# Refining a minibinder against gamma-glutamylcyclotransferase

The target, gamma-glutamylcyclotransferase from Hyphomicrobiales: MTSRLYFAYGSNMDRAHMARLCPQAEPYGVAALRSYKYVMAASGFATVIPWPGSFVHGVLWKVGPKEIAALDRYEDVAGGLYRAVHLPVKYNDRLLRALIYLASGDKTGVTPPGYIEKIVQAAKDWNFPAGYVEHLAKQSAAGAKRMR

The starting minibinder, 78 residues long: QNFGMSIEEAKEYAKDLLKFAKEEYGKDFFEVDFEGDKEGIKSLLKKVEDKLKNGDLSEPQKEFLKMFILLLKFILNQ

Predicted structure:
């Protein structure tokens, strides 16, 4: 198979955004990255960090070389904003190898409210469990209070 | 948090991660079978730690092993 799986947990879960970025990408399904938790990077954009006992919901996309090149540019891999890794994600009863972008560094930041709301809407559109969607929404509220 | 794993779920995931590593990185990447008792988990943790410290690893492999270590420590601290 020439296609690979890409796990999106942030802005690239939005179908319209992904279609503009990667027109040939096809949705594969909803999956979980286990032993990680969702946080906001120092940049103010989404990332995930290892956190035993937790998980992150996301969307698997089928992607080819052109799409991976576009993703690498979007995530500014050459500039060191994000790094590309391959990790197991749980899809149904299987672990599948998936391309994932992680923020460089371990520090977290605060996200403007408009950013996380877009991710929450994408999670709803993919029918993520309501508890997980509520958890994502709380990231924006907690960040807003601390920004004072 | 409502995302917590039971000890049994964490052990099952650790078994799946060991299987995943052998399939993706080769049978000789870890020369150990999964044993779910405390001594087995301790032995596996030491092997994973040794591989991270002494192995010739890609960055994706390092990220995988760091997560695996954290999971095994989580199991042992319960």
């Amino acid at each position: 198979m020439t296609s690979r799986l890409y796990f999106a947990y942030g802005s690239n879960m939005d179908r319209a955004h992904m279609a503009r970025l990667c027109p040939q990408a096809e949705p594969y399904g909803v999956a979980a990255l286990r032993s990680y938790k969702y946080v906001m990077a120092a940049s103010g954009f989404a990332t995930v960090i290892p956190w035993p006992g937790s998980f992150v919901h996301g969307v698997l996309w089928k992607v080819g070389p052109k799409e991976i090149a576009a993703l690498d540019r979007y995530e500014d891999v050459a500039g060191g904003l994000y790094r590309a890794v391959h990790l197991p994600v749980k899809y149904n009863d299987r672990l599948l190898r998936a391309l994932i972008y992680l923020a460089s560094g371990d520090k977290t930041g605060v996200t403007p409210p408009g950013y996380i709301e877009k991710i929450v809407q994408a999670a709803k559109d993919w029918n993520f469990p309501a508890g997980y969607v509520e958890h994502l929404a709380k990231q924006s509220a907690a960040g807003a209070k601390r920004m004072r | 948090q409502n995302f917590g794993m039971s000890i049994e779920e964490a052990k099952e995931y650790a078994k799946d991660l060991l299987k995943f590593a052998k399939e993706e990185y080769g049978k000789d990447f870890f020369e150990v079978d999964f044993e779910g008792d405390k001594e087995g988990i301790k032995s596996l943790l030491k092997k994973v730690e040794d591989k991270l410290k002494n192995g010739d690893l890609s960055e994706p492999q390092k990220e995988f092993l760091k997560m695996f270590i954290l999971l095994l420590k989580f199991i042992l601290n319960q």

## The site

The binder lay across the target's strands and adjoining loops. Its first helix covered target Arg34, Pro88, Leu95 and Arg97, while its third ran from target Val85 past Tyr36 to Pro52. Its N-terminal loop reached target Gly53, Phe55, Tyr132 and His135.

All structures and outcomes here are computed predictions, plausible but untested by experiment. Every mutation was made in the binder, and each variant was compared with the working design, the best so far.

## Gly4Lys/Phe74Tyr

Loop residue Gly4 grazed target Gly53, and Phe74, in helix 3, rested on target Pro52. The variant ranked better and became the working design. Tyr74 reached both target residues, while Lys4 made only glancing contact. The added hydroxyl may have extended the ring's coverage of the target loop, but neither mutation was tested alone.

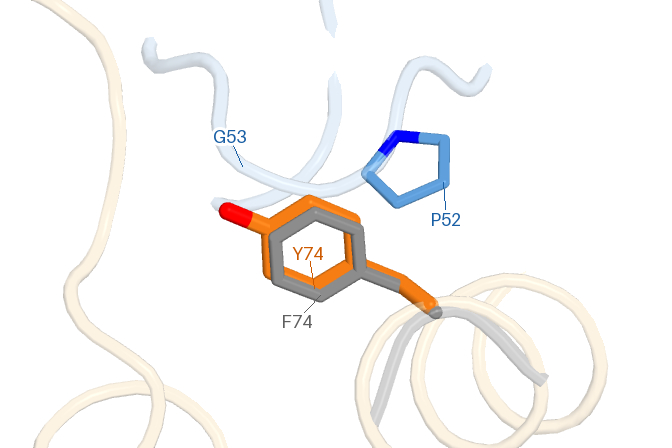
Phe74Tyr beside target Pro52 and Gly53, with the old side chain gray, the new one orange and target residues blue. These views use one predicted model apiece and draw its polar contacts as dashes; the text counts only contacts that most of the models share.

## Glu63Arg

In helix 3, Glu63 formed a salt bridge with target Arg83, hydrogen-bonded to target Tyr36, and touched target Val85, Leu87 and Leu102. Reversing its charge left the ranking about level, and glutamate stayed. Arginine lost both polar interactions and brought like charge near target Arg83, so the contacts did not explain this tolerance.

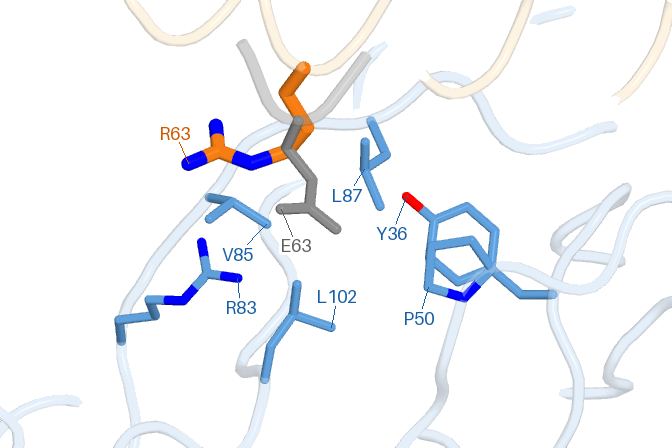
Glu63Arg with target Tyr36, Arg83, Val85 and Leu87.

## Phe3Leu/Glu63Tyr

Loop residue Phe3 lay against target Phe55, Tyr132 and His135, while Glu63 paired with target Arg83 and Tyr36. This variant ranked worse. Leu3 lost target His135 but gained a backbone hydrogen bond to target Ser54, and Tyr63 made only packing contacts. Since arginine had been tolerated at 63, a rigid ring seemed a likelier problem than the missing salt bridge, though Leu3 may have contributed.

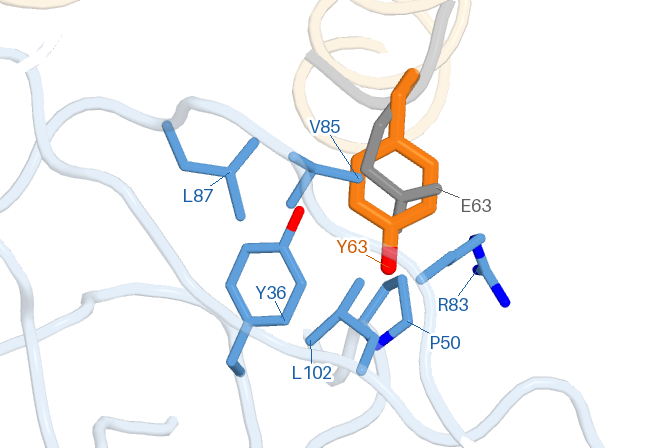
Glu63Tyr among target Tyr36, Arg83, Leu87 and Leu102.

## Phe3Lys

Lysine replaced the ring that met target Phe55, Tyr132 and His135. The variant ranked about the same and was not kept. Lys3 only brushed target Gly53 and Phe55, and binder Met5 lost its backbone hydrogen bond to that glycine. The aromatic cluster apparently contributed little.

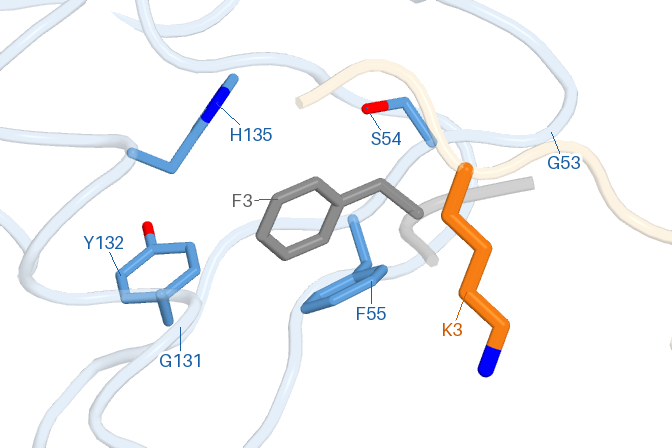
Phe3Lys near target Gly53, Phe55, Tyr132 and His135.

## Phe20Arg

Phe20, in helix 1, covered target Pro88, Leu95 and Arg97. With arginine there, the design ranked far worse and could not be placed reliably on the target. The mutation probably removed a nonpolar cover while putting positive charge beside target Arg97.

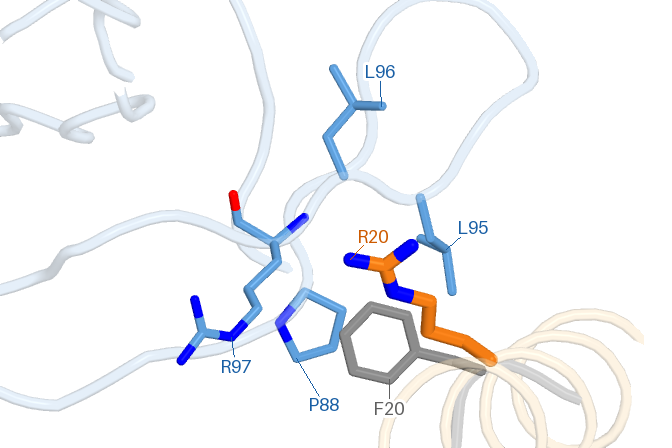
Phe20Arg, laid onto the working design's pose, with target Pro88, Leu95 and Arg97.

## Met67Phe/Tyr74Lys

Along helix 3, Met67 contacted target Ser35 and Tyr36, and Tyr74 met target Pro52 and Gly53. The pair ranked far worse, leaving the binding geometry uncertain. Crowding by Phe67 or loss of the ring at 74 could have been responsible.

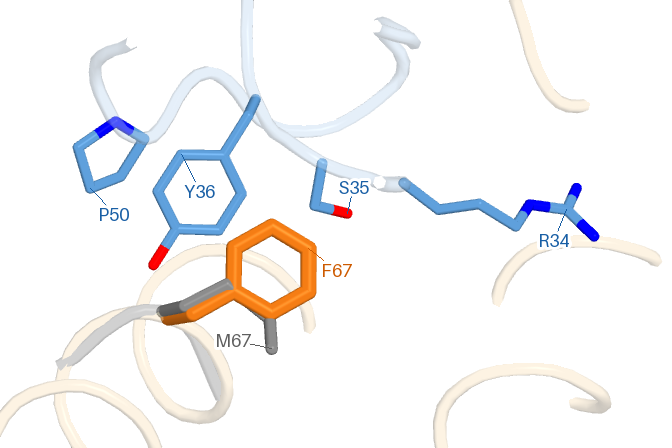
Met67Phe, superimposed on the earlier pose, beside target Ser35 and Tyr36.

## Gly55Asn/Tyr74Lys

The binder's Gly55 sat in a loop without lasting target contact, whereas Tyr74 covered target Pro52 and Gly53. This combination ranked far worse, and no dependable complex emerged. Lys74 was again a suspect, although replacing glycine might also have strained the binder's loop.

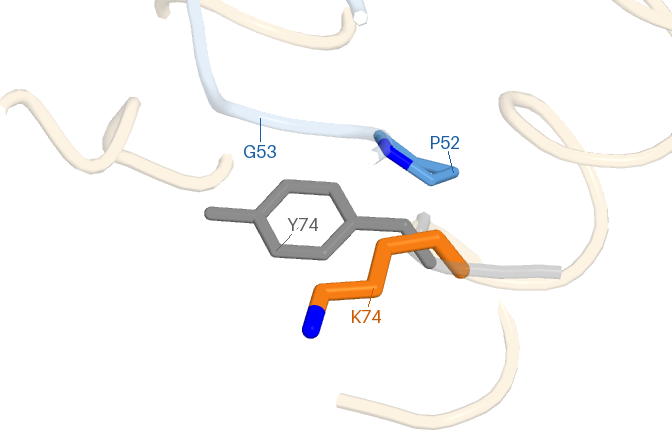
Tyr74Lys with target Pro52 and Gly53.

## Glu9Leu/Phe64Lys

Glu9, in helix 1, skimmed target Arg34, and Phe64, in helix 3, pressed on target Pro88. The variant ranked far worse, with no trustworthy placement. Aromatic faces suit proline rings, so a charge at 64 plausibly disrupted the packing, but Leu9's share was unknown.

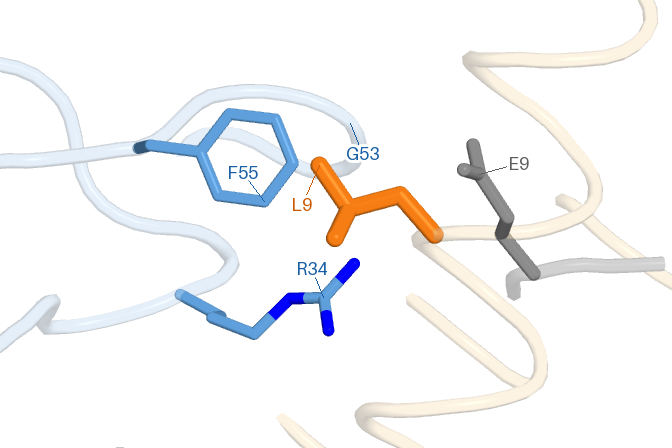
Glu9Leu, overlaid on the earlier pose, near target Arg34, Gly53 and Phe55.

## Tyr13Phe/Tyr74Lys

Tyr13, in helix 1, lay against target Arg34 and Leu95, and Tyr74 against target Pro52 and Gly53. Together the mutations ranked worse. Both new residues kept the same partners, so the contacts offered no explanation. A flexible lysine may simply have covered proline less well than a ring.

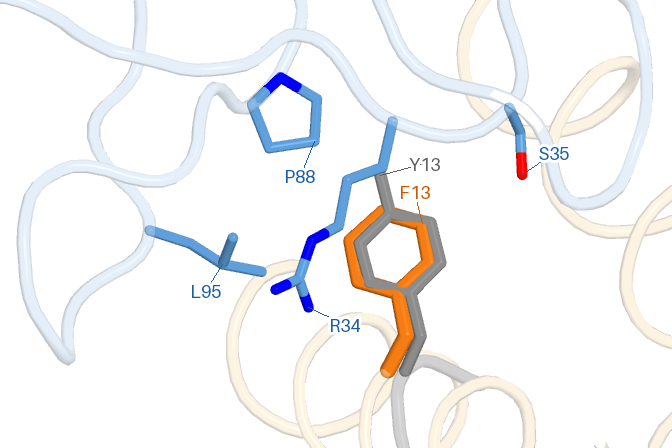
Tyr13Phe beside target Arg34 and Leu95.

## Tyr13His/Leu17Phe

Tyr13 touched target Arg34 and Leu95, while Leu17, one turn along, just reached target Pro88 and Leu95. The ranking hardly moved, and neither mutation was retained. His13 hydrogen-bonded to target Ser35, Phe17 settled against target Pro88, and salt bridges formed nearby. Losses elsewhere, including binder Phe20's contact with target Leu95, may have offset these gains.

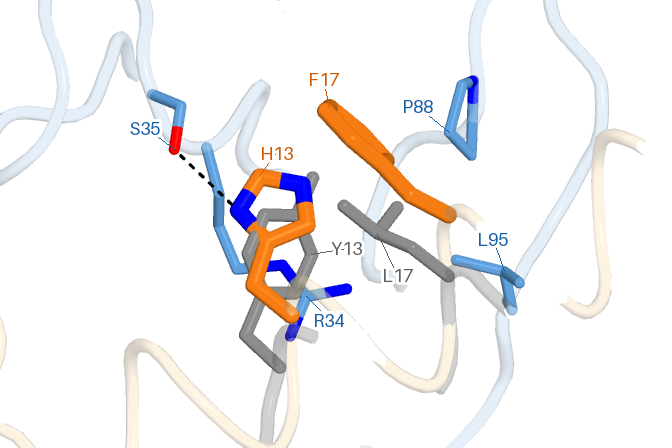
Tyr13His/Leu17Phe with target Arg34, Ser35, Pro88 and Leu95.

## Pro60Ile/Glu63Tyr

Pro60, in helix 3, touched target His86, and Glu63 engaged target Tyr36 and Arg83. The result ranked far worse and lacked a credible docked arrangement. Tyr63 had now appeared in two poorer variants, though branched isoleucine might also have fitted badly against the target strand.

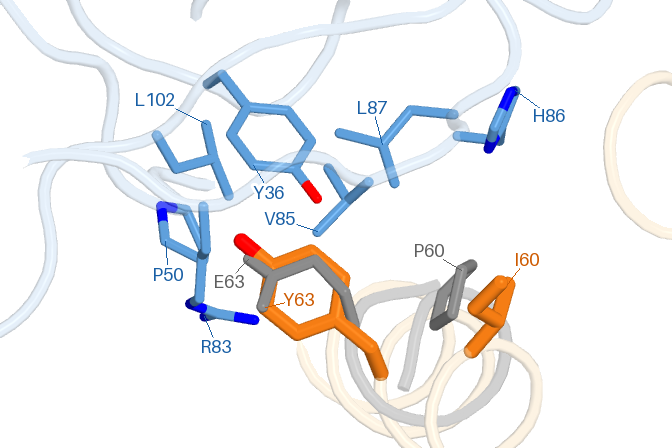
Pro60Ile/Glu63Tyr with target Tyr36, Arg83, Val85 and His86.

## Pro60Ser

Here only the proline against target His86 changed. The variant ranked far better and became the working design. Ser60 contacted target Val85 and His86 and hydrogen-bonded to the latter's backbone, while binder Tyr13 regained a hydrogen bond to the backbone of target Arg34. Unlike proline, serine can donate hydrogen bonds, and its small size probably let it approach the strand closely.

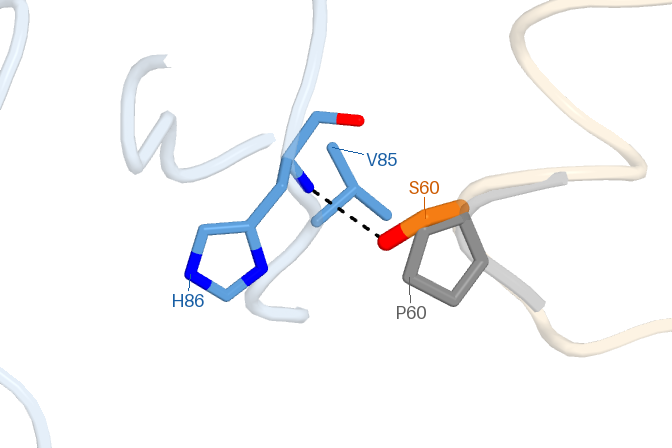
Pro60Ser against target Val85 and His86.

## Phe20Tyr

A hydroxyl was added to the ring covering target Pro88, Leu95 and Arg97. The ranking was essentially unchanged, so phenylalanine remained. Tyr20 kept those partners, which, given the arginine result, suggested that the aromatic face was what mattered.

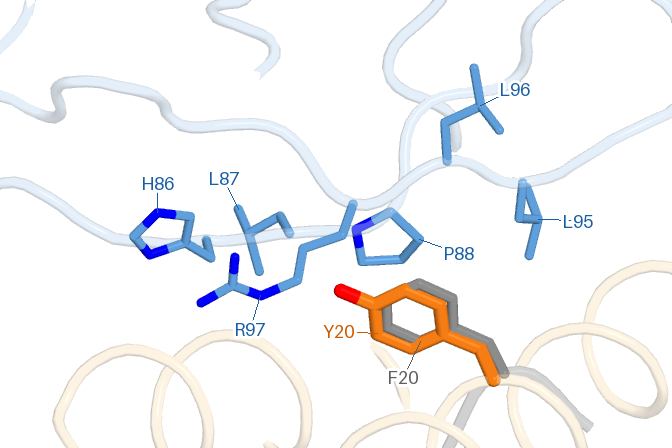
Phe20Tyr over target Pro88, Leu95 and Arg97.

## Phe3Gly/Tyr13Phe

Phe3 met target Phe55, Tyr132 and His135, while Tyr13 touched target Leu95 and bonded to the backbone of target Arg34. The variant ranked about level and was set aside. Gly3 only grazed target Gly53, and Phe13 kept its packing without the hydrogen bond. Binder Gln1 reached target Phe55, perhaps compensating in part.

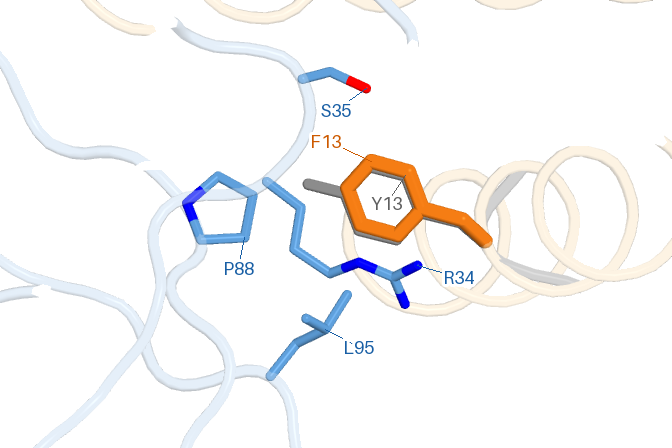
Tyr13Phe near target Arg34, Ser35 and Leu95.

## Phe3Gly/Met67Ala

These mutations removed the ring facing target Phe55, Tyr132 and His135 and shortened the side chain on target Ser35 and Tyr36. The ranking held steady, and the working design stood. Gly3 made only faint contacts, while Ala67 touched target Tyr36 and Pro50. Neither position appeared to need bulk.

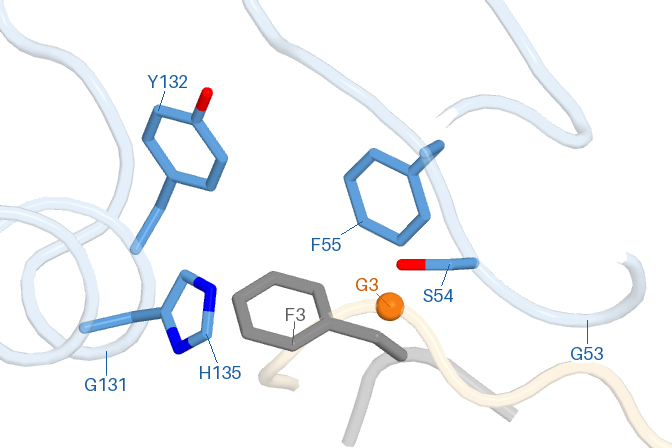
Phe3Gly with target Phe55, Tyr132 and His135.

## Tyr13Phe

Tyr13, which lay on target Arg34 and Leu95 and bonded to the arginine's backbone, was now mutated alone. The variant ranked about the same and was not adopted. Phe13 preserved the packing, so the lost hydrogen bond seemed dispensable. This pointed to Lys74 as the liability in Tyr13Phe/Tyr74Lys, although that pair predated Ser60.

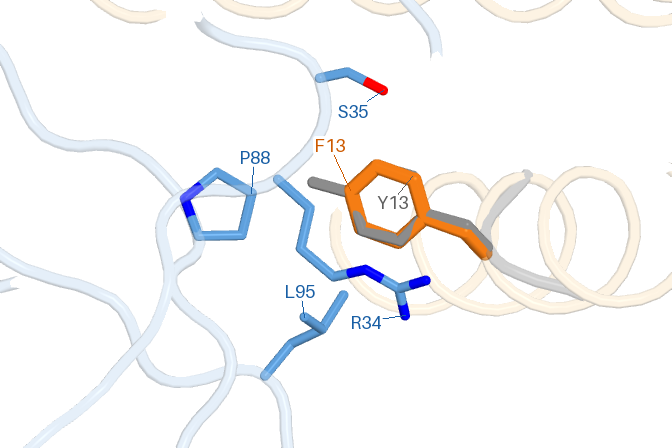
Tyr13Phe with target Arg34, Pro88 and Leu95.

## Leu17Arg

Leu17 made only light contact with target Pro88 and Leu95. Arginine ranked far worse, and the binder's position became uncertain. Since phenylalanine had been accommodated alongside His13, the likely cause was charge in a nonpolar setting, either at the interface or within the binder's fold.

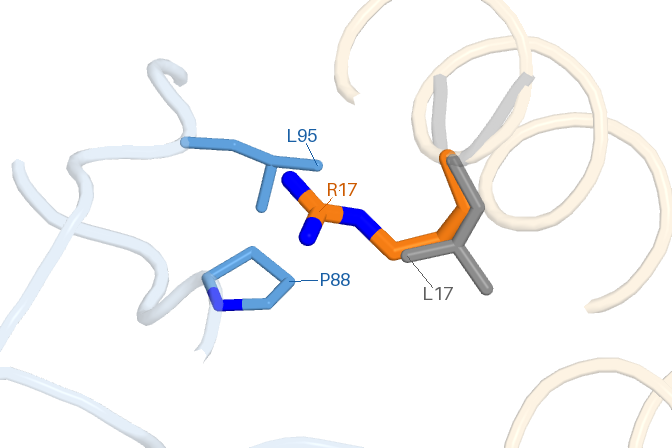
Leu17Arg, laid onto the working design's pose, beside target Pro88 and Leu95.

## The resulting design

The best design carried Gly4Lys/Pro60Ser/Phe74Tyr: QNFKMSIEEAKEYAKDLLKFAKEEYGKDFFEVDFEGDKEGIKSLLKKVEDKLKNGDLSESQKEFLKMFILLLKYILNQ

It ranked far better than the starting design, and its interface was predicted with confidence.

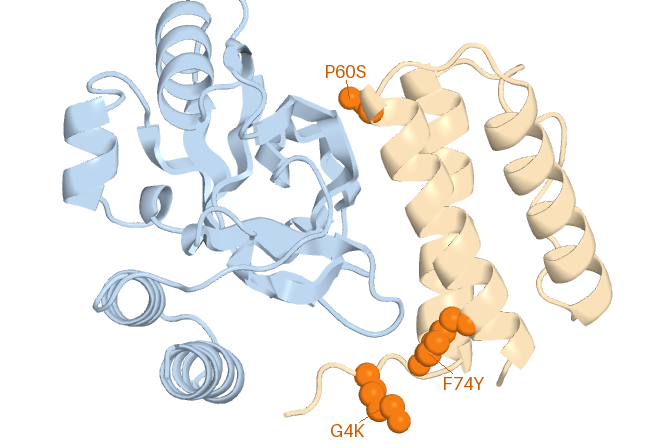
The whole final complex, with the target pale blue, the binder pale orange and the side chains of Gly4Lys/Pro60Ser/Phe74Tyr as orange spheres.

## What the target wants from a binder

The predictions favored a nonpolar cover over target Pro88 and Leu95: phenylalanine or tyrosine at binder position 20, a hydrophobic residue at 17 and probably a ring at 64. The clearest single gain came from serine at 60, hydrogen-bonded to the backbone of target His86. An aromatic residue at 74 appeared to suit target Pro52.

Binder position 3 was permissive, 13 accepted other rings, 67 accepted alanine, and 63 took glutamate or arginine. The predictions argued against arginine at 17 or 20 and against every variant containing lysine at 74. Lys64, Tyr63, Ile60 and Phe67 in the binder also warranted caution, although each was tested only alongside another mutation.